Researcher: The target is a cold-shock DNA-binding domain protein from Desulfocurvibacter africanus, and the binder is a nanobody.

Target: MNPLSMPDHPSQTNIAGKAPKRRGVVVWFHERRGYGFIRDETGEDVFVSWPDILRPGFKTLAQGEQVTFTLKPGEGGRKAAEVVPLQPSAEPPPHTVNS

Starting nanobody: QVQLQESGGGLVQAGGSLRLSCAASGSVSDEDAMGWYRQAPGKQREFVAISDDTIPHYAGSVKGRFTISRDNAKNTVYLQMNSLEPEDTAVYYCNVVYEFILYWGQGTQVTVSA

A model of the two together, with the target as the first chain:
Amino acid sequence: MNPLSMPDHPSQTNIAGKAPKRRGVVVWFHERRGYGFIRDETGEDVFVSWPDILRPGFKTLAQGEQVTFTLKPGEGGRKAAEVVPLQPSAEPPPHTVNS
Amino acid sequence: QVQLQESGGGLVQAGGSLRLSCAASGSVSDEDAMGWYRQAPGKQREFVAISDDTIPHYAGSVKGRFTISRDNAKNTVYLQMNSLEPEDTAVYYCNVVYEFILYWGQGTQVTVSA
């Protein structure tokens, strides 16, 4: 009688698991090129590009802005996703020629 | 596969100037943005400047005093630092953005004496 090792279940990828939210501070963001870096809580700088910024209007970030974000799966943690500013401004987003 | 070599650090009196250089080699091309961060004693590494193909971007604390420039034929970035203050004392790190990651040089010490 050979006891067989049976896999109990396939990998379950459809349960509601979200990448953990992280806090970070924008180190720099080049508005014309649409990318920059966010420093996470461990001191690592994580790449961000404009499609991953969750804000209305121009998708840009300011140096020193505090954000939450997740790490994109399958990228080895190299890119940020779902980037949301922590402190929404009470004023409209600034424009450089707003005078 | 990314190699960065900084030079040009040293000791200078407040109000003085220095010019840093950083040569990139390996897989780096003229389309990979290059720049500078710095780390003062007891502080986190902070952004100084980045140069890509057209428009440089500066930290607010150095704007107007520092100028980044690039010689694409040599894959070399320069940081001209004018009106230096003791608060500019730090190790200055060259960097390149290559495949979404910041790569760092070994750093060069800049010391600004009062």

What is the site like?

Modeller: The target's strands present aromatic W28, F37 and F47 alongside H30 and acidic D45, while its loops supply basic R32, R33, R78 and K79. Numbering is sequential along each chain, with no antibody scheme. All structures and outcomes here are computed predictions, plausible but untested.

Researcher: Each step mutates the working design, the best nanobody so far. Could D53->I + L102->I weaken the interaction?

Modeller: Yes, it likely weakens it greatly, and no reliable complex emerges. In CDR2, D53 forms a salt bridge with target R33, which isoleucine cannot do. In CDR3, L102 rests against target F37 and D45. Either mutation could be responsible.

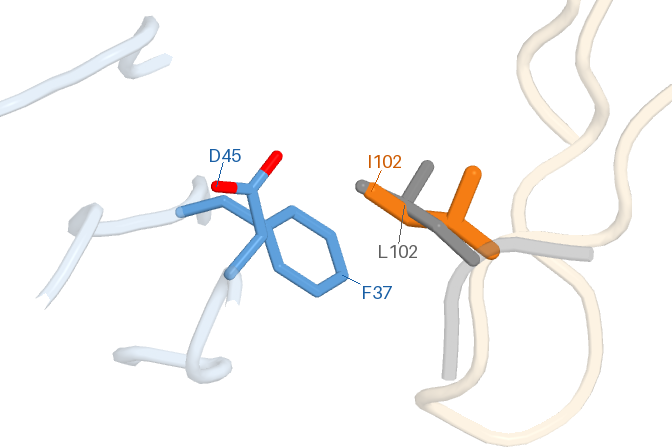
L102->I near target F37 and D45, with the old side chain gray, the new one orange and target residues blue. Each close-up shows one of several predicted models, with close polar atoms joined by dashes; some don't hold up in repeat predictions, and the text doesn't count them.

Researcher: Is I55->S + F100->L a gain-of-affinity change?

Modeller: No, predicted affinity falls. Binder I55 touches target R32 and makes a backbone hydrogen bond to H30, whereas serine holds no lasting contact. The nanobody shifts, and position 100 leaves target F47 and K79 for Y35 and S49. Its CDR1 gains contacts, but its framework Y37 loses hydrogen bonds to target W28 and D45.

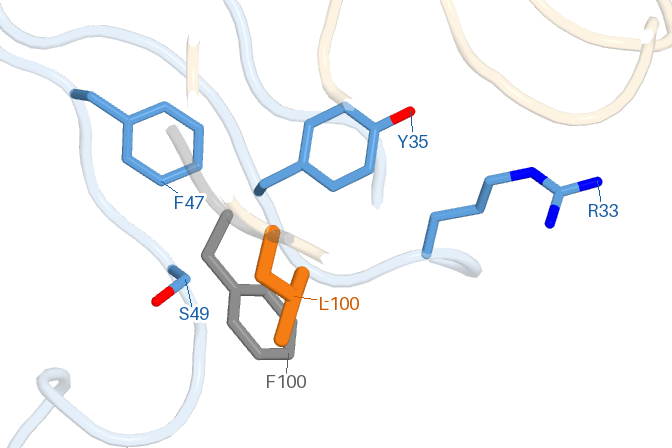
F100->L with target R33, Y35, F47 and S49, the old binder laid onto the new pose.

Researcher: Say what I55->R + F100->L does to the interaction.

Modeller: It is predicted to loosen it severely, leaving no dependable placement. Only position 55 differs from the previous step, so arginine fares worse than serine, perhaps because target R32 repels it.

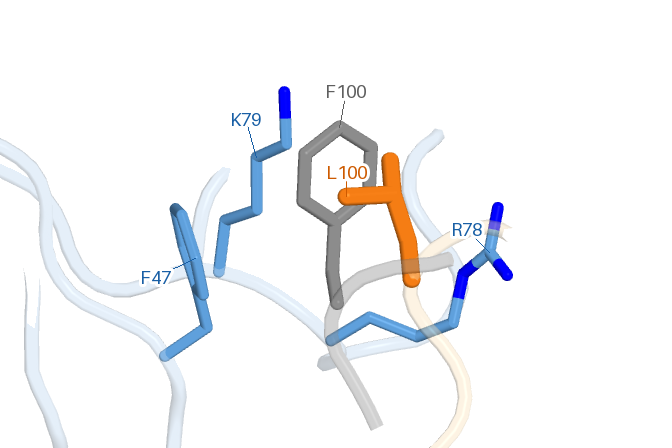
F100->L overlaid on the earlier pose, with target F47, R78 and K79.

Researcher: Would V97->Y disrupt binding?

Modeller: Yes, modelled binding is badly disrupted. Binder V97, in CDR3, nestles against target W28 and F37. The variant's position is uncertain, but tyrosine is probably too large for that space.

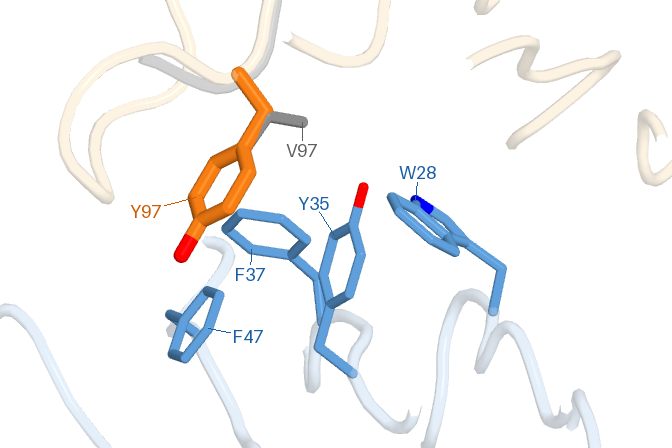
V97->Y overlaid on the earlier pose, with target W28, Y35, F37 and F47.

Researcher: Briefly: F100->M and binding?

Modeller: It is expected to impair it sharply, with no convincing complex. The binder's flat ring lies against target F47 and K79, and flexible methionine may be a poor substitute for that surface.

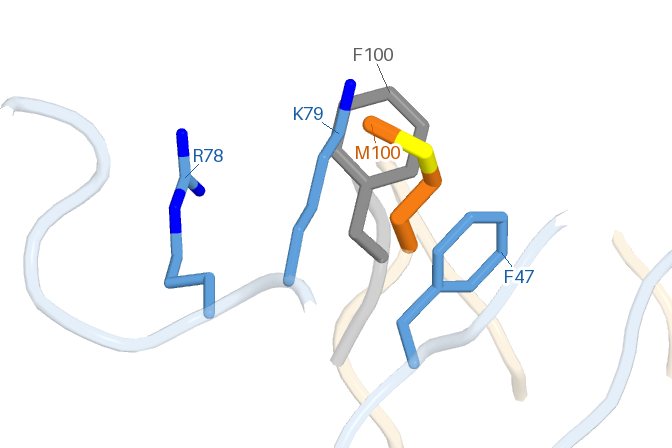
F100->M overlaid on the earlier pose, with target F47, R78 and K79.

Researcher: Could D53->Y + I55->R weaken the interaction?

Modeller: Yes, it likely weakens it greatly, and the docking becomes unreliable. The pair removes the acid facing target R33 and adds positive charge near R32, plausibly a poor match for this basic loop.

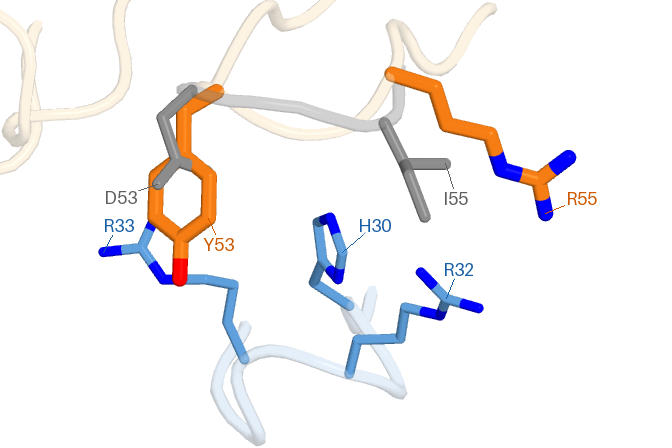
D53->Y + I55->R with target H30, R32 and R33.

Researcher: Does D53->I + L102->M gain affinity?

Modeller: No, computed affinity drops. Binder I53 only grazes target R33, and binder Y37 loses its hydrogen bond to target D45. M102 keeps leucine's contacts with target F37 and D45. The first step also had I53 and fared worse, suggesting that position 102 accepts methionine more readily than isoleucine, which branches near the backbone.

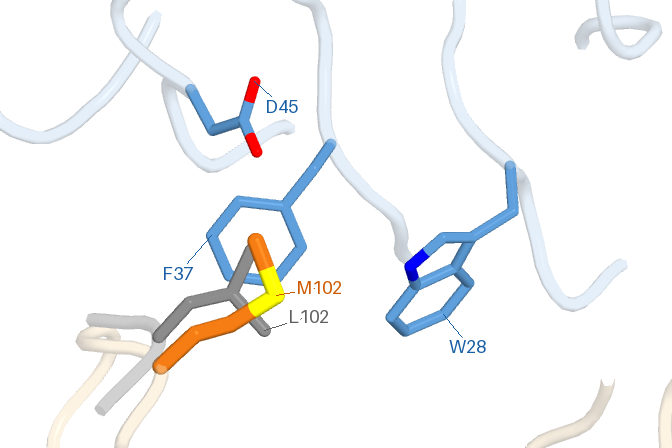
L102->M with target W28, F37 and D45.

Researcher: Say what V97->I does to the interaction.

Modeller: It should loosen it drastically, with no trustworthy pose remaining. Isoleucine adds just one carbon, so the fit against target W28 and F37 appears very tight.

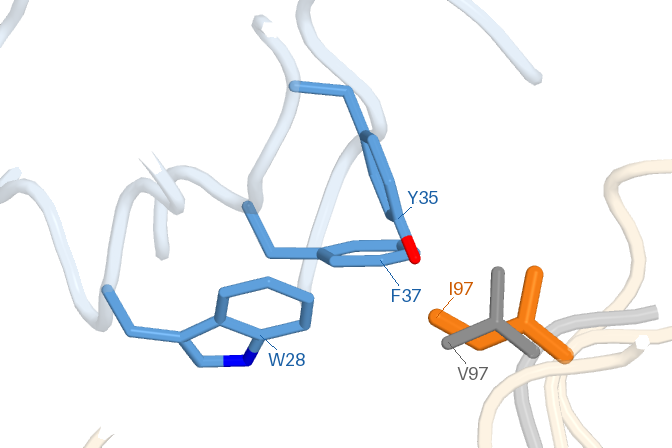
V97->I overlaid on the earlier pose, with target W28, Y35 and F37.

Researcher: Would F100->Y disrupt binding?

Modeller: No, it enhances predicted binding and enters the working design. Tyrosine meets the same target residues, F47 and K79. Its hydroxyl may suit the polar surroundings, though the contacts themselves don't explain the gain.

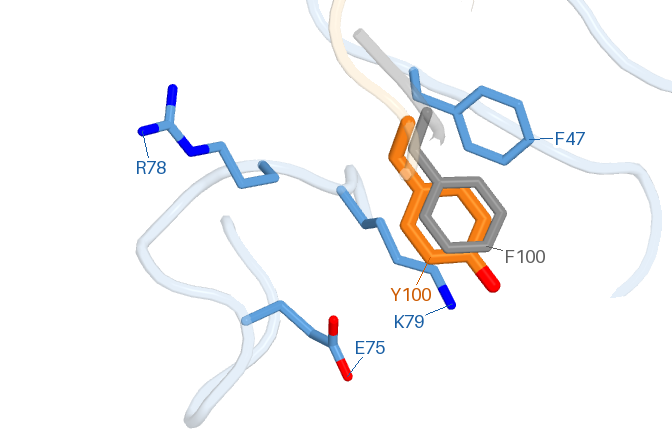
F100->Y with target F47, E75, R78 and K79.

Researcher: Briefly: D52->V + I55->D and binding?

Modeller: The pair is predicted to improve it, and both are kept. Binder position 52 gives up a salt bridge to target R33 and a hydrogen bond to Y35, settling against W28 and H30 instead. Binder D55 gains a salt bridge to target R32 and hydrogen-bonds to H30. Elsewhere, binder Y58 gains a backbone bond to target Q63, while binder Y37 loses touch with target V27 and W28. Moving the acid may match the site better, but neither mutation can be credited alone.

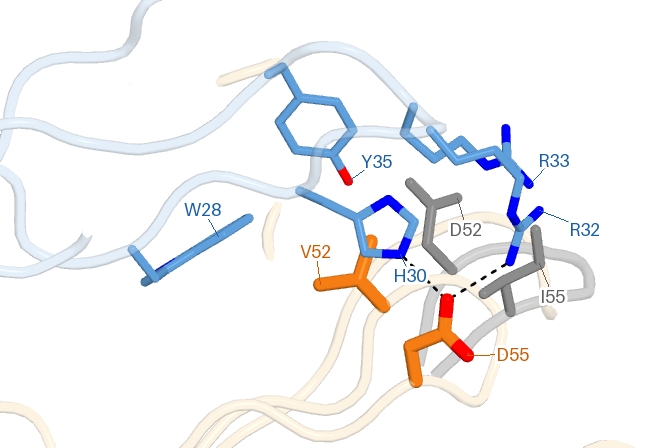
D52->V + I55->D with target W28, H30, R32, R33 and Y35.

Researcher: Could D55->N + Y100->F weaken the interaction?

Modeller: Yes, it likely weakens it greatly, and no credible complex forms. Asparagine lacks the charge that pairs with target R32, and phenylalanine undoes the earlier gain beside target F47 and K79. Both may contribute.

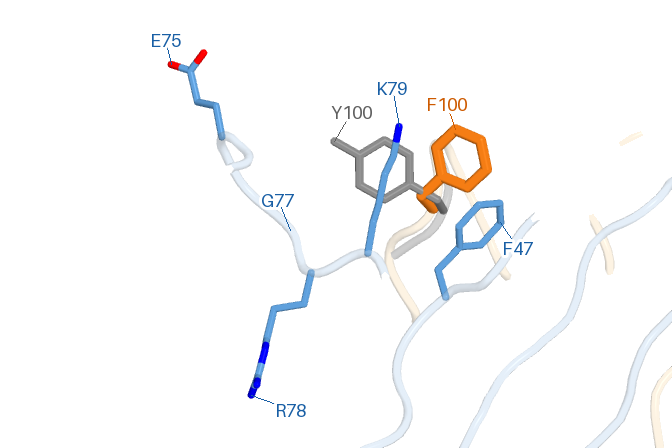
Y100->F overlaid on the earlier pose, with target F47, E75, G77, R78 and K79.

Researcher: Is V52->N a gain-of-affinity substitution?

Modeller: No, it reduces predicted affinity steeply. Valine sits against target W28 and H30, but asparagine only brushes H30. The nanobody shifts, breaking the hydrogen bonds from its D55 and Y58 to target H30 and Q63. This arrangement seems to need a nonpolar group at 52.

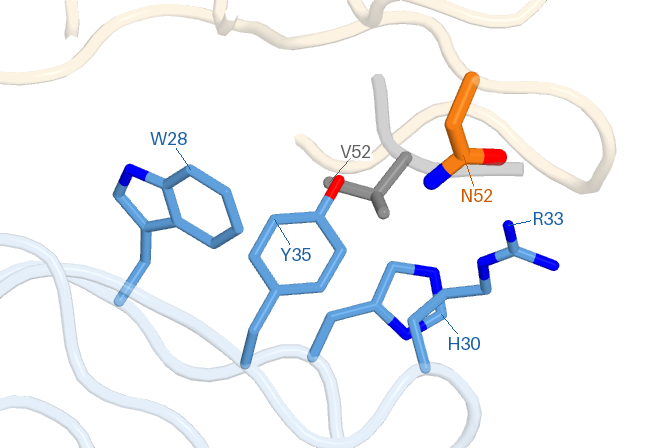
V52->N with target W28, H30, R33 and Y35.

Researcher: Say what I50->M + L102->F does to the interaction.

Modeller: It is expected to loosen it severely, leaving the placement uncertain. Binder I50 leans on target W28, and binder L102 on target F37. A longer chain or a bulky ring could crowd those aromatics, though the two effects can't be separated.

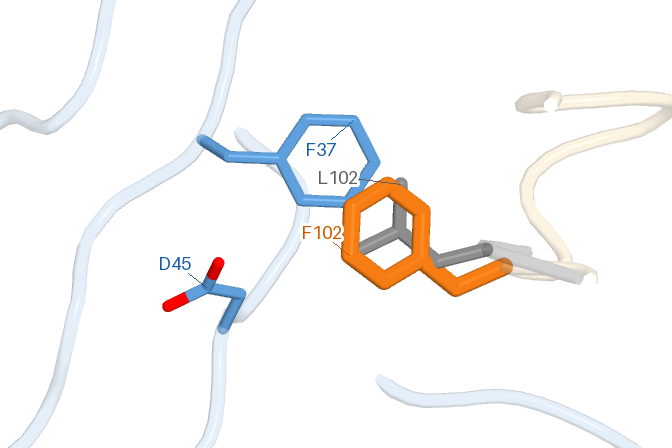
L102->F overlaid on the earlier pose, with target F37 and D45.

Researcher: Would H57->L + L102->Q disrupt binding?

Modeller: No, modelled binding strengthens, and both join the working design. In CDR2, leucine keeps histidine's contacts with target W28 and H30. Binder Q102 still touches target F37 and adds a hydrogen bond to D45, while binder Y37 trades its own bond to D45 for one to target W28. Glutamine plausibly suits a spot that is part aromatic and part acidic, but L57 may share the credit.

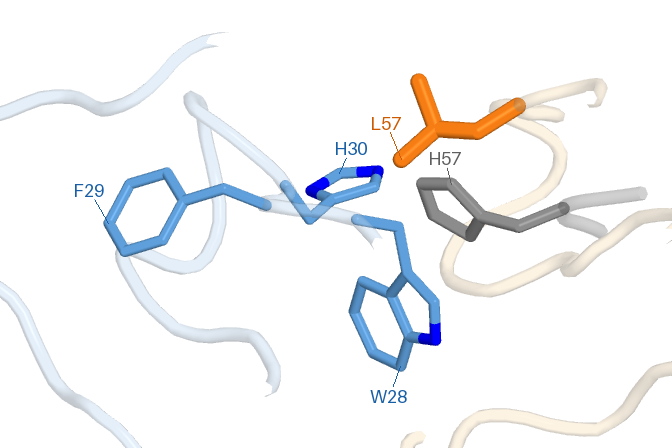
H57->L with target W28, F29 and H30.

Researcher: Briefly: E31->I + D53->G and binding?

Modeller: Little predicted effect, so the working design stands. E31, in CDR1, only skims target R33, and isoleucine finds no steady partner. Glycine loses the salt bridge to R33, while binder V52 gains contact with target W28 and Y35, perhaps compensating. That bridge looks dispensable in this background.

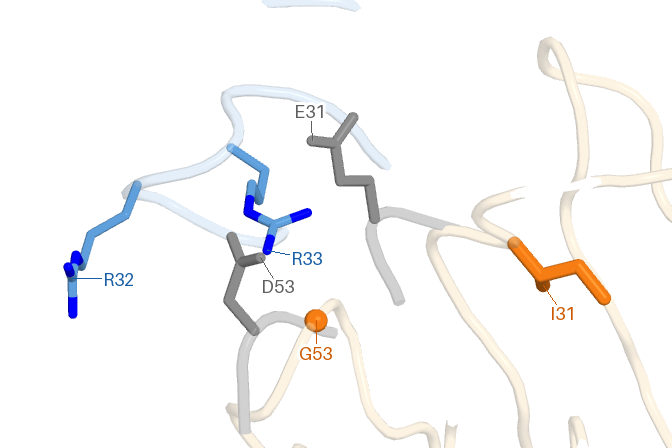
E31->I + D53->G with target R32 and R33.

Researcher: Could D53->E + Y100->Q weaken the interaction?

Modeller: Unlikely; it should stay similar, and neither is kept. Glutamate preserves the salt bridge to target R33. Glutamine loses tyrosine's packing against target R78 and K79, but still meets F47 and hydrogen-bonds to K79, which may make up for the missing ring.

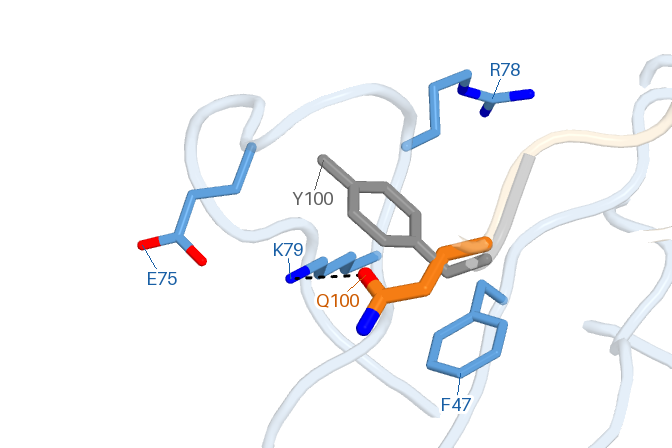
Y100->Q with target F47, E75, R78 and K79.

Researcher: Which design is best overall?

Modeller: The one carrying D52->V + I55->D + H57->L + F100->Y + L102->Q. It is predicted to bind far better than the start, with a confidently modelled interface.

Final nanobody: QVQLQESGGGLVQAGGSLRLSCAASGSVSDEDAMGWYRQAPGKQREFVAISVDTDPLYAGSVKGRFTISRDNAKNTVYLQMNSLEPEDTAVYYCNVVYEYIQYWGQGTQVTVSA

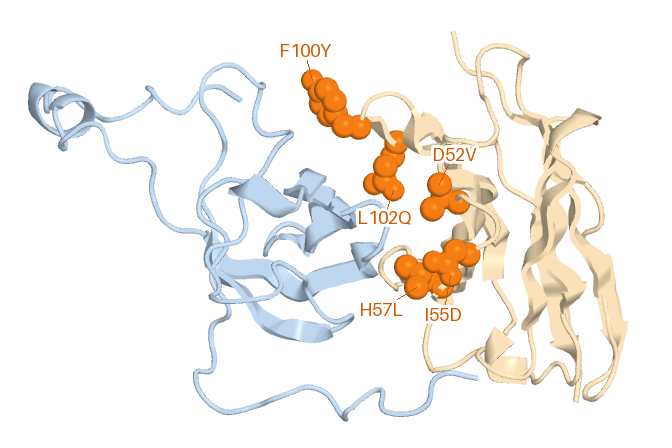
The whole final complex, target pale blue and binder pale orange, with side chains changed from the start as orange spheres.

Researcher: What does this target want from a binder?

Modeller: The predictions favor compact nonpolar side chains, the binder's I50, V52, L57 and V97, over the target's W28, H30 and F37 patch. Framework Y37 and F47 support them against target V27 and W28. Around that core, they favor an acid at binder 55 facing target R32, glutamine at 102 reaching target D45, and tyrosine at 100 against target F47 and K79, where glutamine also looks workable. Binder 53 is more forgiving in the final background. They disfavor enlarging V97, asparagine at 52 and methionine at 100. Arginine at 55, leucine at 100, and isoleucine or phenylalanine at 102 also look best avoided, though each appears only alongside another mutation.